The target is the ATP-binding subunit ClpC of the ATP-dependent Clp protease from Nocardiopsis, possibly a single domain of it.

Target sequence: MPENRPCRPELSPAALRAVELAGCEAMALRHPFLGTEHLVIGVAGQAEETGRRTALEPAPHLLRREVVRLIAPGGDPCEQAPTFTPRVRAVLRLARAEARRRGQPHLGIHHLAWGLVSVEGGTALRVLRKLDVDLSDTRERARAYLDRETIEGAL

Starting binder: MLTYEEREEKLIEYLALLAGLIKEIKSEKLEKMYEELKKITDLDEAEKKLEEIKKEYKKELESQ

Predicted structure:
């Protein structure tokens, strides 16, 4: 009876944690938006917390440092909460589409990483380039993580 | 009518927002409500819980 209705959003615990950390980052920096730069910090932060690697290899403190260099922290605490940028919405939709294409029931951390490196442009990619991350390699790693997960999670 | 995907995307946005807001307000009650929201699998139930959290947040903000 309780299981025949649509489930809540299809985020795995790891993906949800990354989103939570991204929200905390945007608030801490007093940015009125939650952009790909916050989401990439969130994914890296979740990886650091669990010790489980993703395609996004830089440590969250390095990512944060570069974000602050590119986008100055805001002023006083904002009563208005940060909202997703259009690029973050595109990242989520790319991640969901990839999970669906693979027949996977949840949007996981590797789908988020894939979406982050697959969307065109944005501050996350600028940050990664500044840290000398090879984006072609990162996309290959993201696909490899997804391919591994497809085999293991097809059930 | 909003699609399931549009509702889900909105819920994800609110989960990100509330994580930051609740961390700053340091409320044990809101933190427990947020942890309860994360365990809800039904979208209708999750949206109802979200509205309860918004109401409580506003109440606590006014009391600070």
């Amino acid at each position: 009876m309780p299981e025949n209705r649509p489930c809540r959003p299809e985020l795995s615990p790891a993906a949800l944690r990354a989103v939570e950390l991204a929200g905390c980052e945007a608030m801490a920096l007093r940015h009125p938006f939650l952009g790909t730069e916050h989401l990439v910090i969130g994914v890296a932060g979740q990886a650091e917390e669990t010790g489980r690697r993703t395609a996004l290899e830089p440590a969250p403190h390095l990512l944060r440092r570069e974000v602050v260099r590119l986008i100055a922290p805001g002023g006083d605490p904002c009563e208005q909460a940060p909202t997703f940028t259009p690029r973050v919405r595109a990242v989520l939709r790319l991640a969901r589409a990839e999970a669906r294409r693979r027949g996977q029931p949840h949007l996981g951390i590797h789908h988020l990483a894939w979406g982050l490196v697959s969307v065109e442009g944005g501050t996350a990619l600028r940050v990664l380039r500044k840290l000398d991350v090879d984006l072609s390699d990162t996309r290959e790693r993201a696909r490899a993580y997804l391919d591994r997960e497809t085999i293991e999670g097809a059930l | 009518m909003l699609t399931y995907e549009e509702r889900e995307e909105k819920l994800i946005e609110y989960l990100a927002l509330l994580a930051g807001l609740i961390k700053e307000i340091k409320s044990e009650k809101l933190e427990k409500m947020y942890e309860e929201l994360k365990k809800i699998t039904d979208l209708d139930e999750a949206e109802k819980k979200l509205e309860e959290i918004k109401k409580e947040y506003k109440k606590e903000l006014e009391s600070q």

Nothing here is measured at the bench: all structures and outcomes are a model's predictions.

What happens when the binder takes the mutations Y4F, T41W and D42Q? Y4 rests on target P6 and hydrogen-bonds to the backbone of C7, T41 makes a backbone hydrogen bond with target R8, and D42 grazes target R5, P6 and R8.

The variant ranks worse, so the starting design remains the incumbent, the best so far. F4 has no lasting contact, W41 lies against target P6 without the bond to R8, and Q42 only brushes the target. Losing tyrosine's hydroxyl may matter, but the three effects cannot be separated.

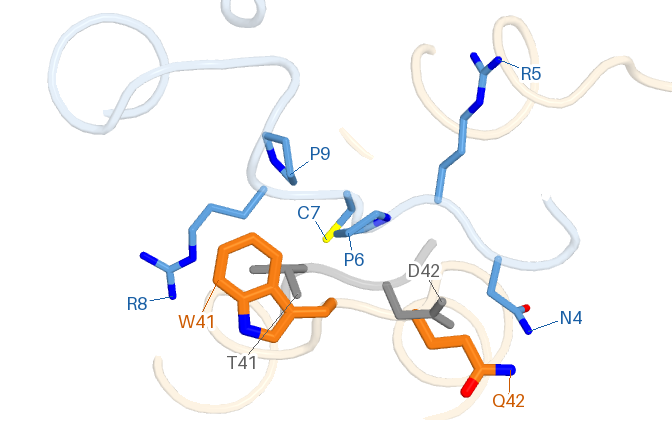
T41W and D42Q near target R5, P6 and R8, with old side chains gray, new ones orange and target residues blue. Throughout, dashed lines are the polar contacts of just the one model drawn; some don't hold up in repeat predictions, and the text doesn't count them.

How do E8I, E9K and D42S fare? Binder E8 touches target P9 and the like-charged E10 and forms a salt bridge with R96. Binder E9 pairs with target R93, while D42 hardly reaches the target.

This design ranks far worse, and the model cannot place it with confidence. Two acids facing arginines are gone and one has become positive, so poorer charge matching is a plausible cause.

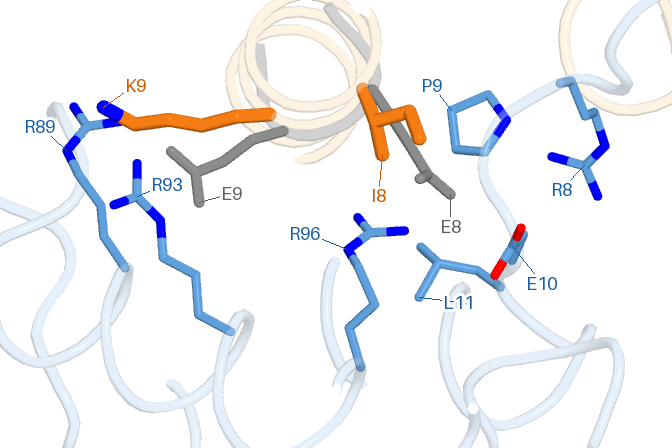
E8I and E9K laid onto the earlier design's pose, near target E10, R93 and R96.

What about E13D with A19D? Binder E13 lies against target F84, hydrogen-bonds to its backbone and forms a salt bridge with R89. Binder A19 touches target E20.

The pair ranks far worse, with no reliable binding position. Aspartate keeps the charge at 13 but may be too short to reach both partners, and an acid at 19 could repel target E20.

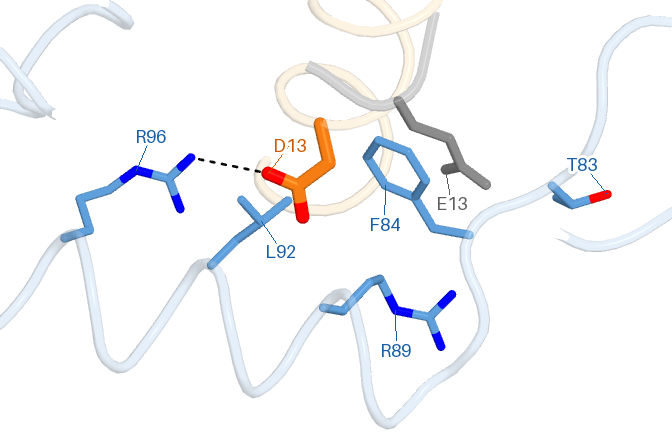
E13D beside target F84 and R89.

What does E13M do alone, putting an uncharged, flexible chain in place of the glutamate that links target F84 and R89?

It ranks far worse. M13 still meets target F84 and also T83, but the hydrogen bond and salt bridge disappear, and binder A16 loses touch with F84. Nonpolar contact apparently cannot replace the carboxylate here.

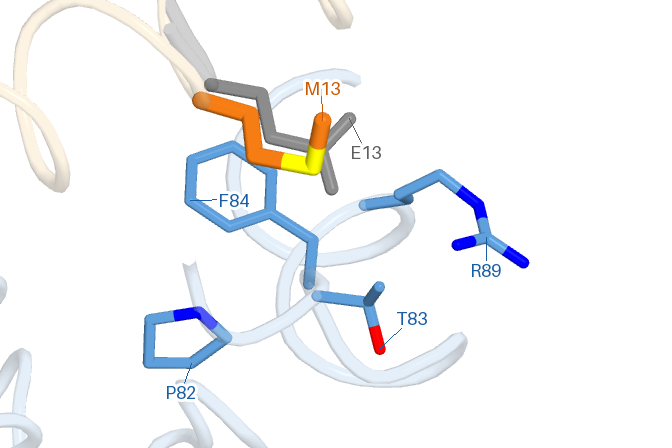
E13M beside target T83, F84 and R89.

Where do L21Q, T41S and L50A leave the design? Binder L21 leans on target M27, T41 has its backbone bond to target R8, and L50, in the third helix, makes no regular contact.

The trio ranks better and becomes the incumbent. Q21 keeps the contact with target M27, S41 only skims R5 and R8, and A50 stays off the interface. Binder E8 gains a salt bridge with target R8 and binder E24 reaches M27, although binder I12 loses V19. These new contacts may explain the gain, but no single mutation can claim it.

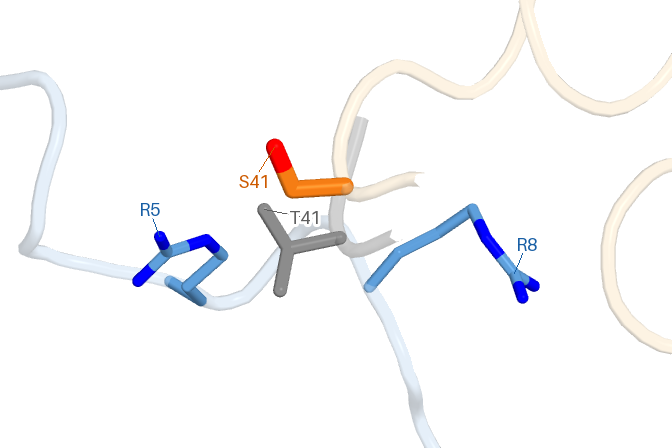
T41S near target R5 and R8.

With those mutations kept, what follows from I12V, K23M and K38Y? Binder I12 nestles against target L11 and F84, and K23 touches target C24. K38, in the second helix, lies along target L16 and forms a salt bridge with E20.

The result ranks far worse, and its placement is uncertain. Valine may underfill the hydrophobic patch, and tyrosine cannot make the salt bridge, but this round does not tell the causes apart.

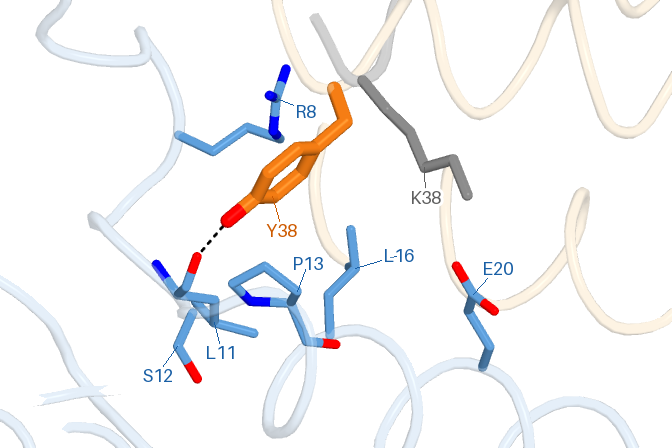
K38Y near target L16 and E20.

How does the incumbent respond to I12L, A19K and Y34D? Binder I12 contacts target L11 and F84, while A19 and Y34 both touch target E20, the tyrosine also through a hydrogen bond.

It ranks far worse with these changes, and no trustworthy complex emerges. Lysine at 19 might suit target E20 in charge, but it is bulky for an alanine's place. Aspartate at 34 also trades a hydrogen-bond donor for a like charge, and leucine reshapes position 12. Any of these could be responsible.

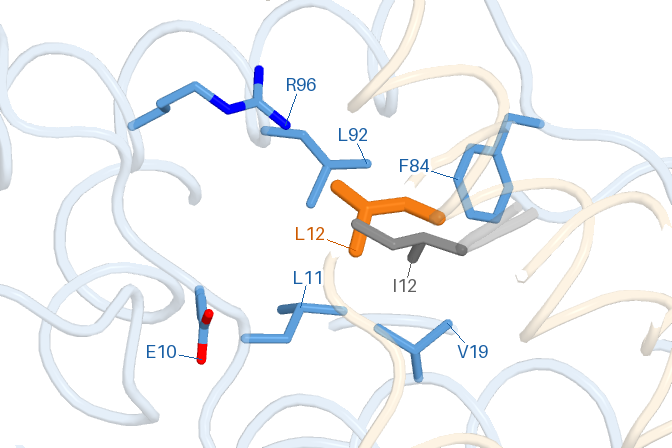
I12L among target L11, V19 and F84.

What is the effect of K38Y by itself, replacing the lysine that spans target L16 and E20?

The mutant ranks far worse and cannot be positioned confidently. This change alone is therefore enough for a large drop, so its earlier companions, I12V and K23M, remain unjudged. Lysine probably fits because it offers both a carbon chain to the leucine and a positive tip to the glutamate.

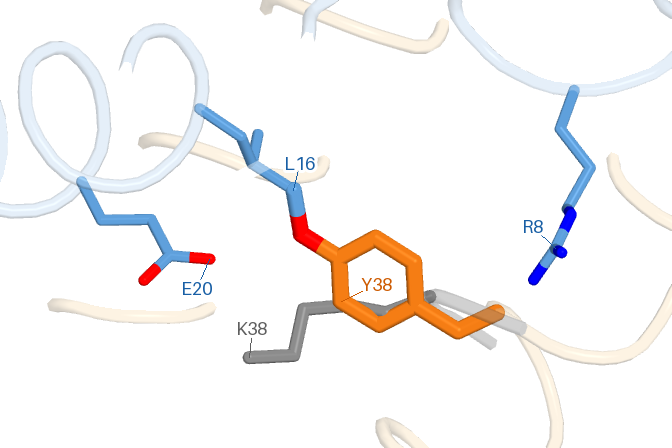
K38Y beside target R8, L16 and E20.

What comes of E5S and I12E? Binder E5 lies against target R96 and pairs with R100, and I12 sits on target L11 and F84.

Together they rank far worse, leaving the binding mode unresolved. Serine gives up a salt bridge, and glutamate brings a charge to a greasy surface, where shedding its water would be costly.

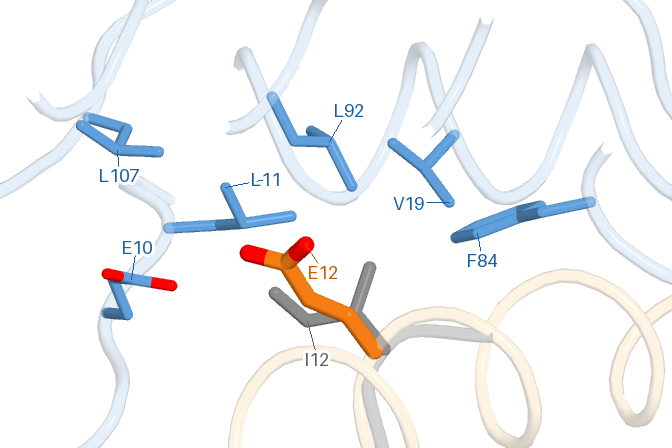
I12E laid onto the earlier design's pose, near target L11, V19 and F84.

What does reversing a charge with E13K do? In the incumbent, E13 touches target T83 and F84, bonds to the F84 backbone and pairs with R89.

The reversal ranks far worse, with no dependable placement. Lysine cannot accept a hydrogen bond and would likely repel target R89.

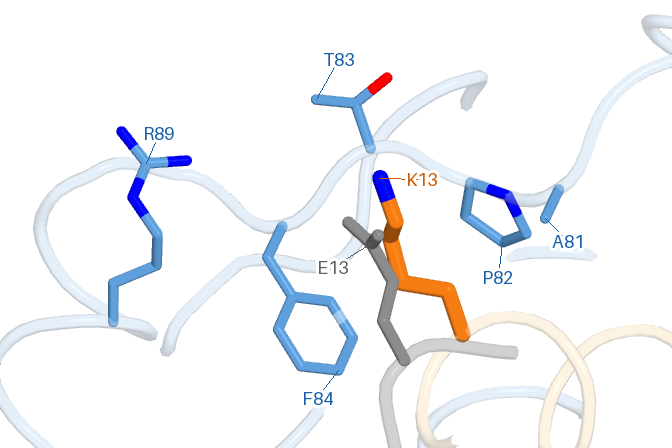
E13K near target T83, F84 and R89.

How do I12S and E13N compare with the incumbent? They replace neighbors that share target F84, with I12 also touching L11 and E13 also engaging T83 and R89.

They rank far worse, and the binder shifts on the target. S12 merely grazes target E10 and R96, while N13 touches F84 and hydrogen-bonds to R96. Binder A16, L17 and Q21 pick up target L11, F84 and A81 respectively, while binder E8 and E9 lose contacts. The shorter side chains seem unable to hold the helix in its original position.

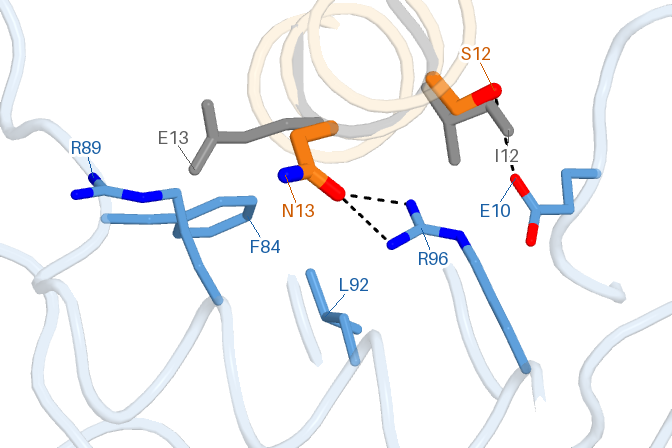
I12S and E13N near target E10, F84 and R96, with the old binder laid onto the new pose.

What if two acids become amides of similar size, through E8Q and E13Q? Binder E8 now forms a salt bridge with target R8 and bonds to the backbone of E10, close to that residue's like charge. E13 holds target T83, F84 and R89.

This variant ranks far worse. Q8 bonds only to the backbone of target R8. Q13 keeps all three partners, but its link to R89 becomes a neutral hydrogen bond. Binder I12 regains target V19, while binder E9, E24 and A46 each lose a contact. Charge seems to matter beyond shape, though the two positions are not tested separately.

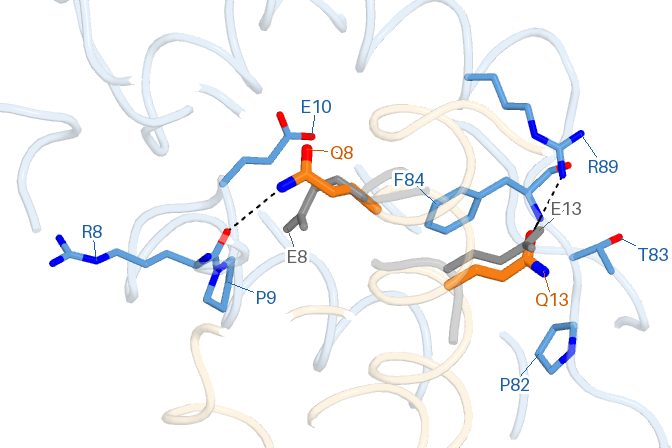
E8Q and E13Q with target R8, E10, F84 and R89.

What happens when G20Q adds a side chain where the binder's glycine only brushes target G23, C24 and M27?

The design ranks far worse. Q20 does reach target M27, and binder E9 moves from target R89 to R93 and R96. However, binder E8 loses its salt bridge with target R8, and binder K23 leaves C24. Glycine probably lets the helix lie close to the target, and a larger residue nudges it out of place.

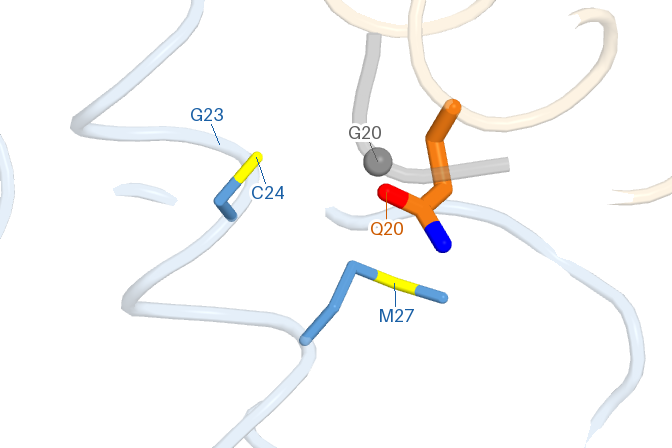
G20Q facing target G23, C24 and M27.

How does L17I, a change of branching alone, turn out? Binder L17 rests against A81 and P82 in a target loop.

It ranks better, and I17 is carried forward. The isoleucine keeps both contacts and adds target T83, while binder E8 reaches target P9 and binder I12 meets V19 again. Its shape likely fits the loop better and helps seat the helix.

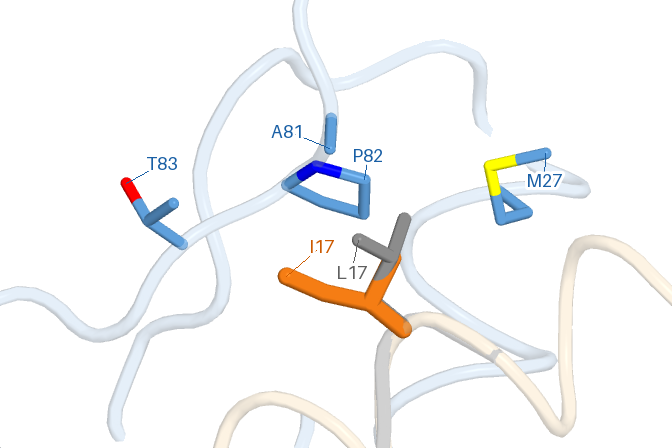
L17I beside target A81, P82 and T83.

What do Y4R and E13K do to this incumbent? Binder Y4 covers target P6, and E13 still engages target T83, F84 and R89.

The combination ranks worse. R4 finds no stable partner, K13 retains only target F84, and binder I17 loses T83. The missing polar links at 13 are a likely cause, in line with the earlier lysine, though the contacts do not explain why the drop is smaller here.

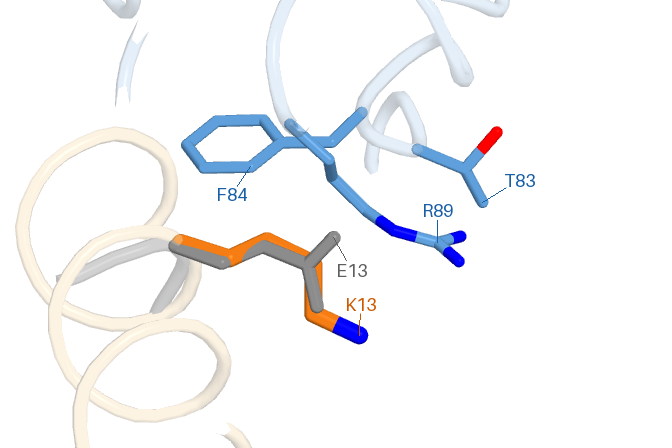
E13K with target T83, F84 and R89.

What is the outcome of L15A and I25L? Binder L15 presses against target L16, and I25 has no consistent contact with the target.

The pair ranks better and takes over as incumbent. A15 scarcely reaches target L16, and L25 stays clear of the target. Binder E8 loses target P9, and binder I17 loses T83. The contacts do not explain the improvement, although both new residues generally favor helices.

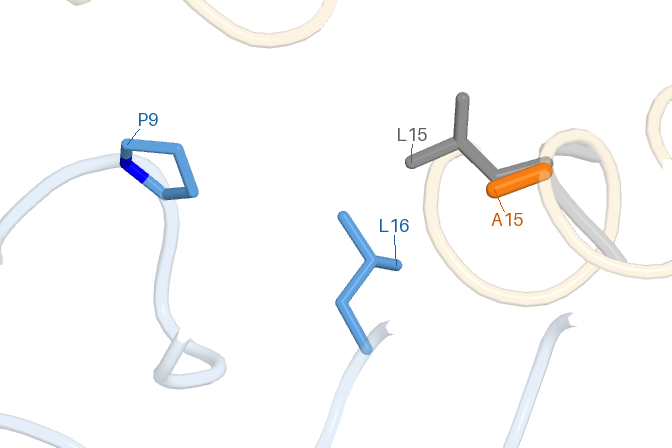
L15A near target P9 and L16.

This design is the best overall. It carries L15A, L17I, L21Q, I25L, T41S and L50A, ranks far better than the start, and has a confidently predicted interface.

Final binder: MLTYEEREEKLIEYAAILAGQIKELKSEKLEKMYEELKKISDLDEAEKKAEEIKKEYKKELESQ

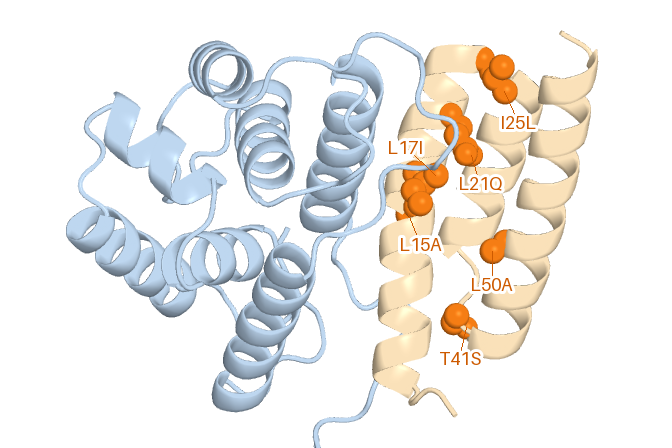
The whole final complex, with the target pale blue, the binder pale orange and the side chains that differ from the start as orange spheres.

The predictions favor a binder whose first helix presents acids to the target's arginines. The clearest case is binder E13, which reaches both target R89 and the F84 backbone; every variant that replaces it ranks lower. Binder E5, E8, E9 and E24 pair with target R100, R8, R93 and R30 respectively, though none is tested alone. At the target's acidic E20, the model favors binder K38 for a salt bridge, with Y34 adding a hydrogen bond.

Among these charges, the preferred design places hydrophobic binder I12 on target L11, V19 and F84, I17 against the loop at A81 and P82, and Y4 on P6. It keeps glycine at 20, close to the target's helix, and accepts alanine at 15 and glutamine at 21. The predictions argue against removing the salt bridges at 13 and 38 or adding bulk at 20 and, less certainly, against putting a polar residue at 12 or a charged one at 19.